A single tryptophan, set among basic and polar side chains, marks the binding site on this transposase from Alphaproteobacteria. The binder is a helical miniprotein of 94 residues. Every structure and binding outcome described here is a computed prediction, not a measurement.

Target sequence: MKASRFTEAQKAFVLKQGEEGTPVAEICRKAGISQATYFNWKKRYGGLLPDEMRRLKALEDENARLKKIVADLTLDREMLQDVIRRKL

Starting binder: GPPPKRPVTPEELDLIRAKMVADSDFLEEMEERVDAILEREGLDKADQDLRDAKFREALEEKFEEAGMTERLAELNIDLDDVLDALEEEFLGEQ

Predicted complex (target, then binder):
């Protein structure tokens, strides 16, 4: 999967504008993002140094990968169980 | 006809969330998908209301590309119930 079009520096720049008092709607319009994305970045990355942002992202991605594997196996099991029931 | 679709359970929704929307880049991916939708429809990409209005269509495209739409249909899970819950989670109340 290719990387996001937003770098850590771009996210920091966007969040700094909010700290400086620029209205969120104006920030989002100029950055071409939803307010949901802005507040997600603020919640996730507010107050973090660049190295901390990278580490947090790596840990979150590893956790998401593990959860995805479990979810795939669980959903596949449910589908197989349904097929077996139909054959009976 | 086909069996009636059922609402997603909270446990099933947790699994779907883990598979489809848990990546830290998810909302950024969705911004790219919304960009593409607005661009091909000739609409203003800076318009915040349009971006929110196209979020559900972008999510539908992601589900279709991942084969999740077909998977949910095989389990008789109501896709709209899932999409409603995810849209509320990420866009919040309007």
């Amino acid at each position: 999967m290719k990387a996001s079009r937003f770098t850590e520096a771009q996210k920091a720049f966007v969040l700094k504008q909010g700290e400086e008092g620029t209205p969120v709607a104006e920030i989002c319009r100029k950055a071409g993002i939803s307010q949901a994305t802005y507040f997600n970045w603020k919640k996730r990355y507010g107050g973090l140094l660049p190295d901390e942002m990278r580490r947090l992202k790596a840990l979150e991605d590893e956790n998401a990968r593990l959860k995805k594997i479990v979810a795939d196996l669980t959903l596949d099991r449910e589908m197989l169980q349904d097929v077996i029931r139909r054959k009976l | 006809g086909p069996p009636p679709k059922r609402p997603v359970t909270p446990e099933e929704l947790d699994l779907i969330r883990a598979k489809m929307v848990a990546d830290s880049d998810f909302l950024e991916e969705m911004e790219e998908r919304v960009d593409a939708i607005l661009e091909r429809e000739g609409l203003d990409k800076a318009d915040q209301d349009l971006r929110d209005a196209k979020f559900r269509e972008a999510l539908e495209e992601k589900f279709e590309e991942a084969g999740m739409t077909e998977r949910l249909a095989e389990l008789n899970i109501d896709l709209d119930d899932v999409l409603d819950a995810l849209e509320e989670e990420f866009l919040g109340e309007q």

That tryptophan, target Trp41, meets Glu28 on the binder's second helix, while binder Glu31 hydrogen-bonds to target Ser34 and Thr37. The binder's first and fourth helices lie against a helical stretch of the target from Lys67 to Met79.

The first candidate carries Leu75Phe, in the binder's fourth helix, and is predicted to bind about as well as the start. Leucine rests against target Glu78, and phenylalanine also reaches Met79. The extra contact brings no clear benefit, so leucine stays.

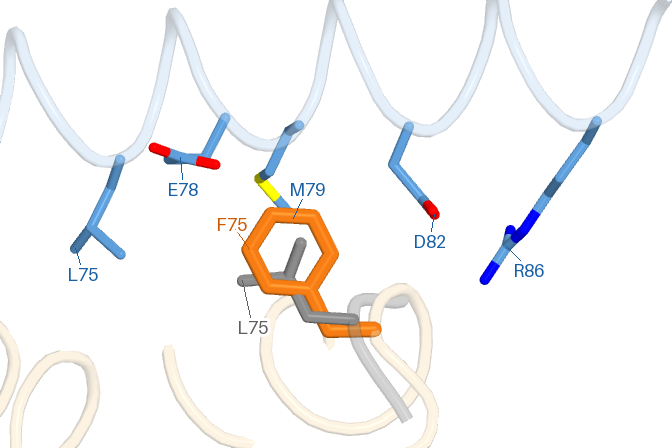
Binder Leu75Phe beside target Glu78 and Met79, with the old side chain gray, the new one orange and target residues blue. Throughout, dashed lines are the polar contacts of just the one model drawn; the text counts only contacts that most of the models share.

Next, Leu27Pro is examined, and predicted binding is greatly enhanced. Leucine, early in the second helix, touches target Asn40; proline covers Thr37 too, and binder Phe90 gains contact with target Ala36. Proline often suits a helix's first turn and may steady this one. This becomes the best design so far.

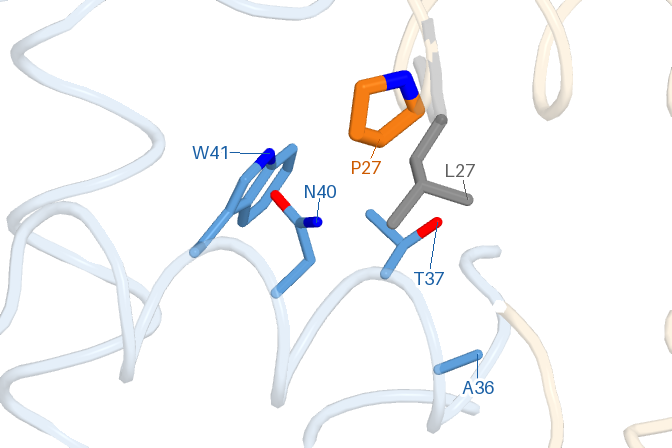
Leu27Pro with target Ala36, Thr37, Asn40 and Trp41.

Grafting Glu32Phe/Arg51Glu onto that design sharply loosens its modelled grip. Binder Glu32 only grazed target Phe6, whereas Arg51, in the third helix, lay against target Ile33 and hydrogen-bonded to the backbone of Gly32. No reliable complex emerges, and neither swap can be blamed alone.

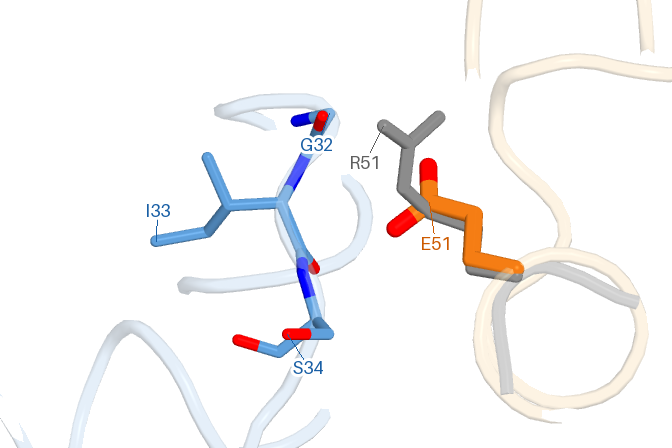
Arg51Glu laid onto the earlier pose, near target Gly32, Ile33 and Ser34.

The outcome of Arg71Asp is a predicted loss of binding. This fourth-helix arginine forms salt bridges with target Asp72 and Asp76 and lies across Leu75 and Met79. Aspartate keeps only the Met79 contact, and the acidic patch probably repels it.

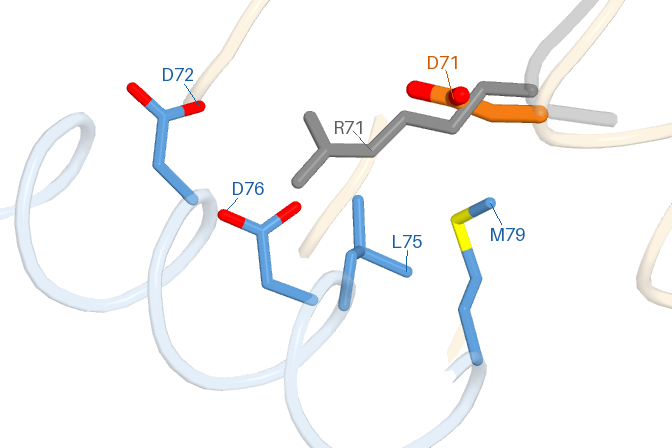
Arg71Asp facing target Asp72, Leu75, Asp76 and Met79.

Carrying Phe90Tyr, the binder is expected to attach less firmly. Phenylalanine, in the fifth helix, sits on target Ala36 and Asn40, but tyrosine finds no lasting contact. Its added hydroxyl may be hard to accommodate there.

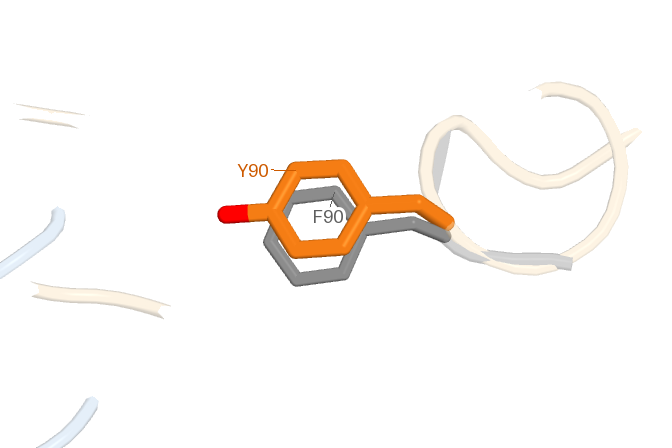
Phe90Tyr, with the old binder laid onto the new pose and no target residue near enough to draw.

Against the best design so far, Gln48Tyr is predicted to be a much weaker binder. The third-helix glutamine touches target Cys28 and hydrogen-bonds to the backbone of Ile33. Tyrosine instead leans on Arg29, Gly32 and Ile33, apparently a poor trade for that bond.

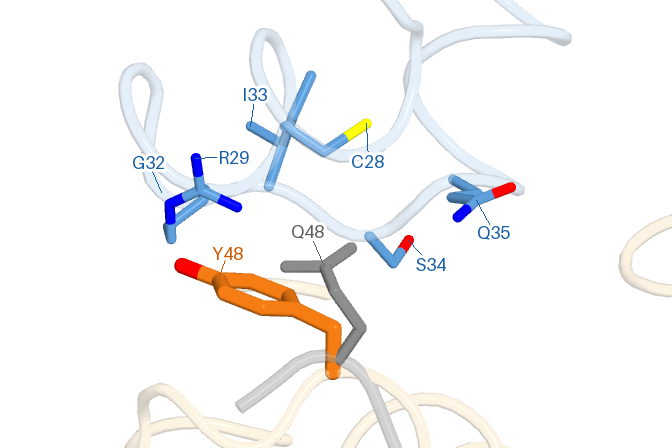
Gln48Tyr among target Cys28, Arg29, Gly32 and Ile33.

With Glu31Ser, the binder is predicted to bind far less readily. Glutamate hydrogen-bonds to target Thr37 and to both the side chain and backbone of Ser34. The candidate cannot be placed with confidence, perhaps because serine is too short to sustain this network and lacks a carboxylate.

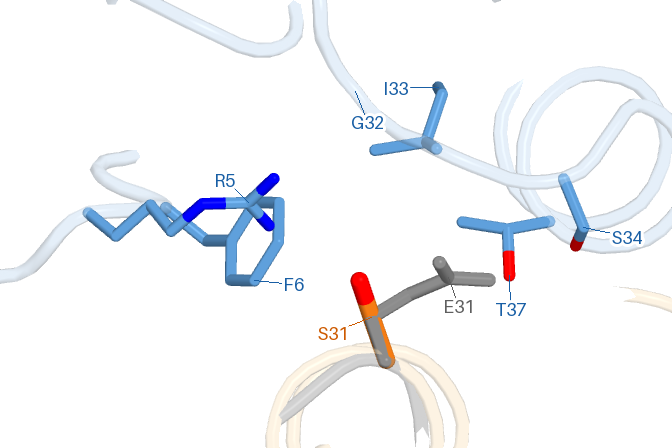
Glu31Ser laid onto the earlier pose, beside target Ile33, Ser34 and Thr37.

When Ser24Arg is examined, computed binding is greatly diminished. This loop serine hydrogen-bonds to target Asp61 and, through its backbone, to Arg44. No dependable arrangement is found with arginine, whose bulk and charge may fit badly beside target Arg44.

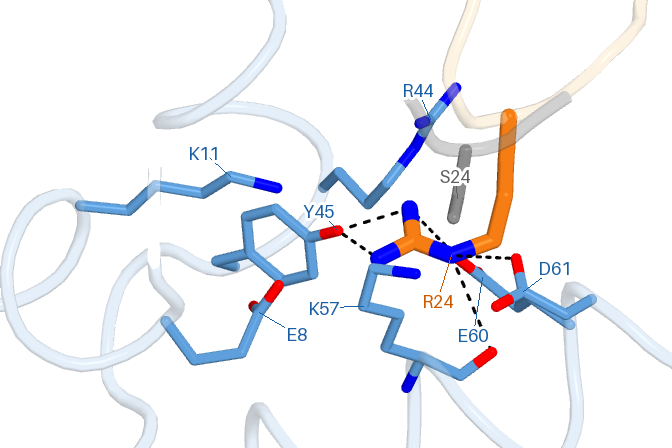
Ser24Arg with target Arg44, Lys57 and Asp61.

Adding Glu31Asp/Ala46Gly improves the modelled grip, and both swaps are carried forward. Aspartate keeps the hydrogen bonds to target Ser34 and Thr37 while giving up Phe6, and the backbone of binder Pro27 gains a bond to Thr37. In a binder loop, Ala46 only brushed target Arg29, and glycine makes no stable contact. The shorter acid may draw the second helix closer, but neither swap is tested alone.

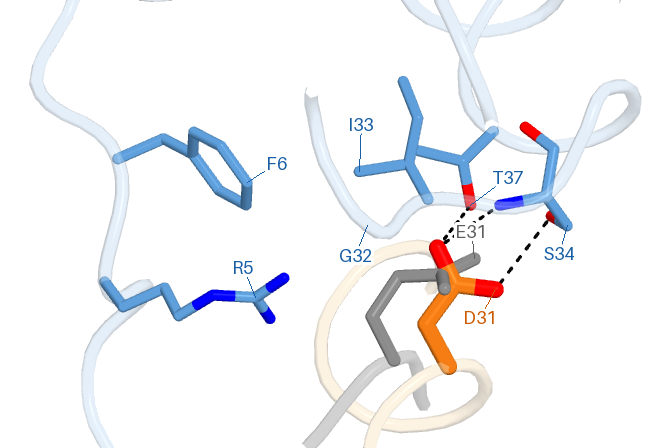
Glu31Asp with target Phe6, Ile33, Ser34 and Thr37.

Arg51Trp results in a loss of predicted binding. In the updated design, the arginine rests on target Ser34; tryptophan keeps that contact and adds Ala36. The contacts do not explain the decline.

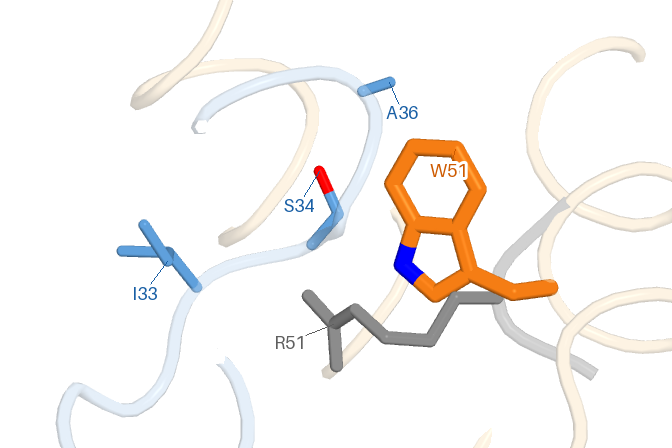
Arg51Trp beside target Ile33, Ser34 and Ala36.

With Glu28His/Arg71Met, the binder is expected to attach far less firmly. Two charged anchors go at once: binder Glu28 paired with target Lys11, and binder Arg71 with target Asp72 and Asp76. The candidate has no trustworthy placement, and the two effects cannot be separated.

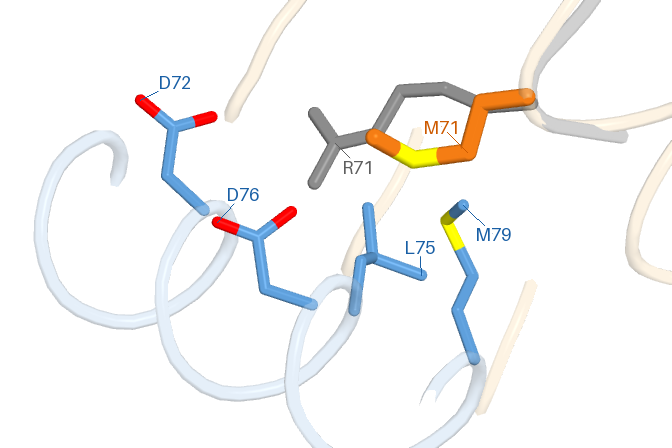
Arg71Met opposite target Asp72, Leu75, Asp76 and Met79.

Compared with the best design so far, Leu75Ala/Glu93Arg is predicted to be the weaker binder. Alanine retains target Met79 but loses Glu78. Near the binder's end, Glu93 formed a salt bridge with target Lys43, whereas arginine has no steady partner. Either loss could matter.

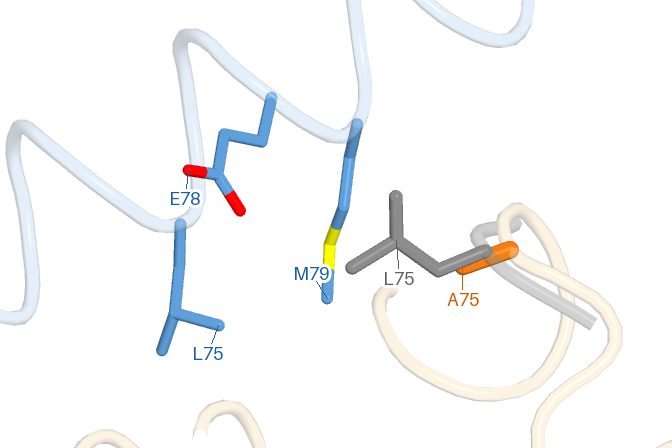
Binder Leu75Ala with target Leu75, Glu78 and Met79.

Given Glu28Gln alone, the binder is predicted to bind much less readily, and no convincing complex forms. Glutamate lies against target Trp41, hydrogen-bonds to Ser4 and pairs with Lys11. Glutamine has nearly the same shape, which suggests that the negative charge is what counts.

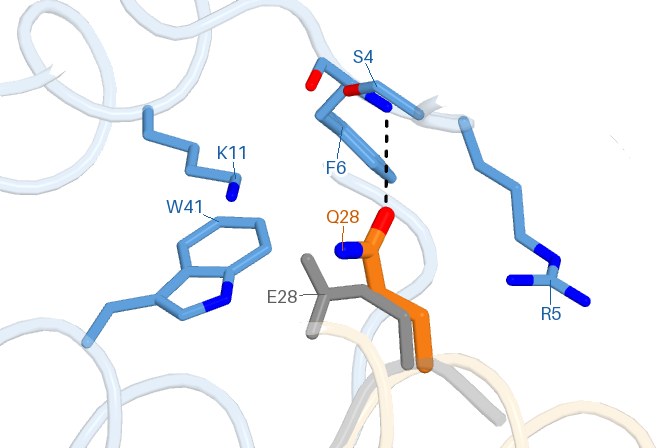
Glu28Gln among target Ser4, Phe6, Lys11 and Trp41.

The next candidate, Ala22Gly, enhances computed binding and becomes the best design so far. Both residues merely skim target Ala64, so direct contact does not explain the gain. Binder Asp23 no longer sits close to the like-charged target Asp61, and glycine may let the loop relax.

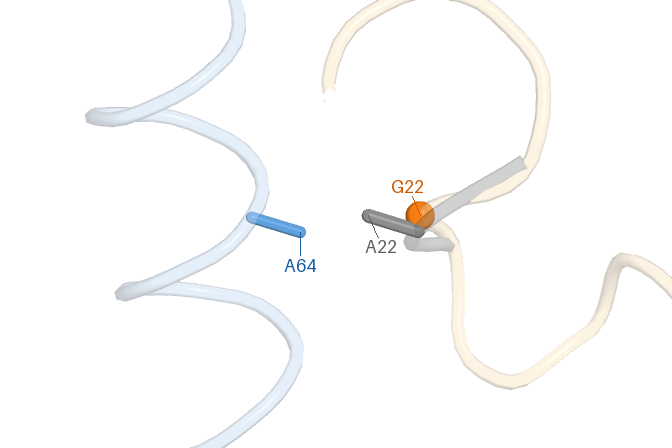
Ala22Gly next to target Ala64.

Grafting on Glu32Tyr/Phe90Leu greatly loosens the predicted grip. Binder Glu32 by now forms a salt bridge with target Arg5, and Phe90 covers target Ala36 and Asn40. Neither replacement holds a lasting contact, so both may contribute.

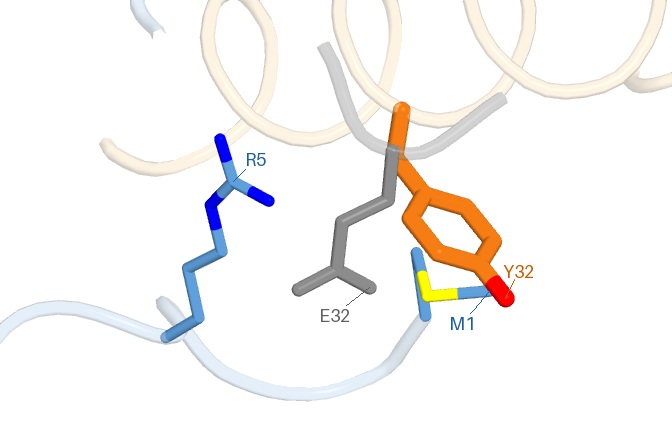
Glu32Tyr near target Met1 and Arg5.

The outcome of Ser24Pro/Gln48Val is a large predicted loss of binding, with no reliable structure for the complex. Proline lacks the hydroxyl that serine offers target Asp61. Valine cannot reproduce the glutamine's hydrogen bond, now made to the backbone of target Gln35. The share due to each swap is unknown.

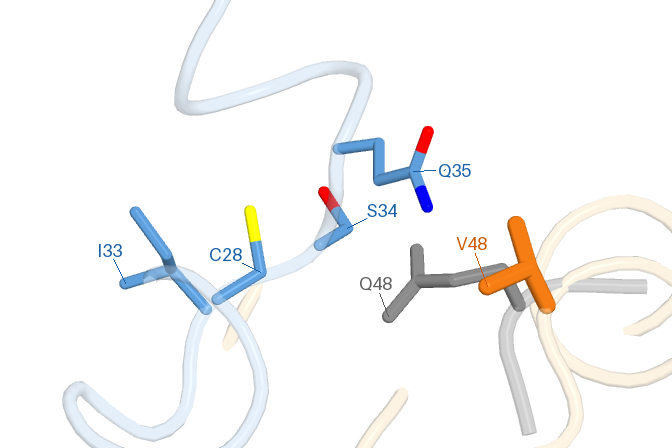
Gln48Val laid onto the earlier pose, near target Cys28, Ser34 and Gln35.

Carrying Glu74Tyr/Leu75Asn in its fourth helix, the binder is expected to hold less firmly. Tyrosine touches target Met79 as glutamate did, while asparagine loses Glu78 and scarcely reaches Met79. Reduced nonpolar packing is a plausible cause, though the swaps are not tested separately.

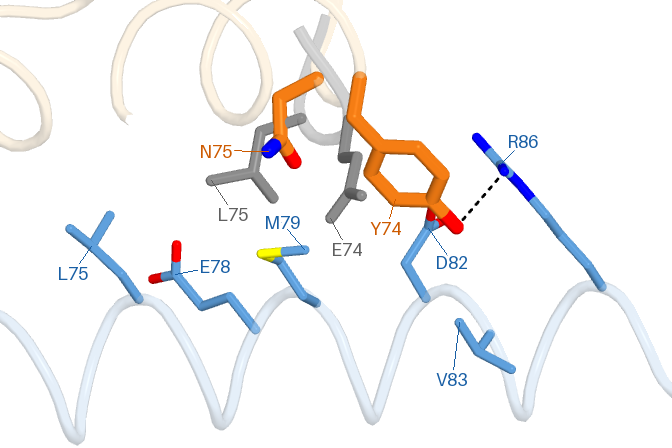
Binder Glu74Tyr/Leu75Asn with target Glu78, Met79, Asp82 and Arg86.

Versus the best design so far, Asp25Tyr is predicted to be a far weaker binder. This loop aspartate touches target Ser4 and forms a salt bridge with Lys57. Tyrosine spreads over target Lys2, Ala3 and Ser4, which apparently cannot make up for the lost charge pair.

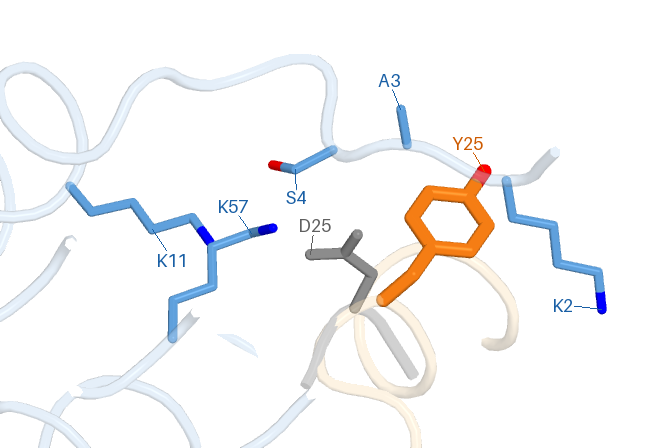
Asp25Tyr with target Lys2, Ala3, Ser4 and Lys57.

The best design overall carries Ala22Gly/Leu27Pro/Glu31Asp/Ala46Gly. It is predicted to bind far better than the start, and its interface is modelled with confidence.

Final binder: GPPPKRPVTPEELDLIRAKMVGDSDFPEEMDERVDAILEREGLDKGDQDLRDAKFREALEEKFEEAGMTERLAELNIDLDDVLDALEEEFLGEQ

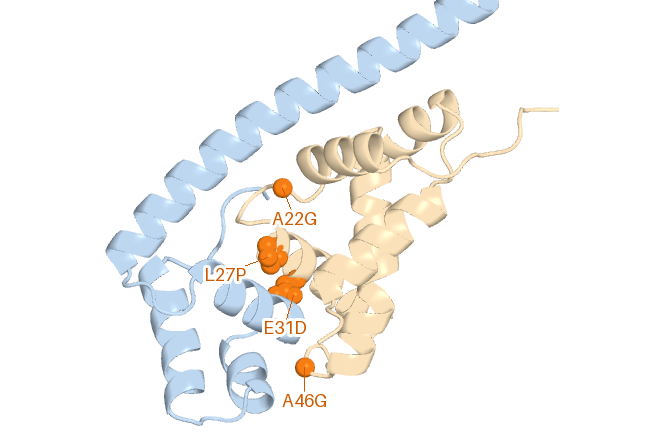
The final complex, with the target pale blue, the binder pale orange and side chains that differ from the start as orange spheres.

Against this target, the predictions favor a binder with compact, well-placed polar side chains along the second helix and the loop before it. Binder Glu28 should keep its charge beside target Lys11 and Trp41, Asp25 should pair with target Lys57, and Ser24 should stay small and able to bond to target Asp61. Position 31 favors a carboxylate facing target Ser34 and Thr37, with aspartate doing best in the company of Gly46. Proline at 27 and glycine at 22 each help, possibly by shaping the backbone.

Further out, the predictions favor binder Gln48 for its bond to the target backbone, Arg71 against target Asp72 and Asp76, and Phe90 on target Ala36 and Asn40. Arginine is preferred at binder position 51, and either leucine or phenylalanine serves at 75. They argue against neutralizing or reversing the charges in salt bridges, and against trading a specific polar contact for a large aromatic ring, even one that touches more of the target.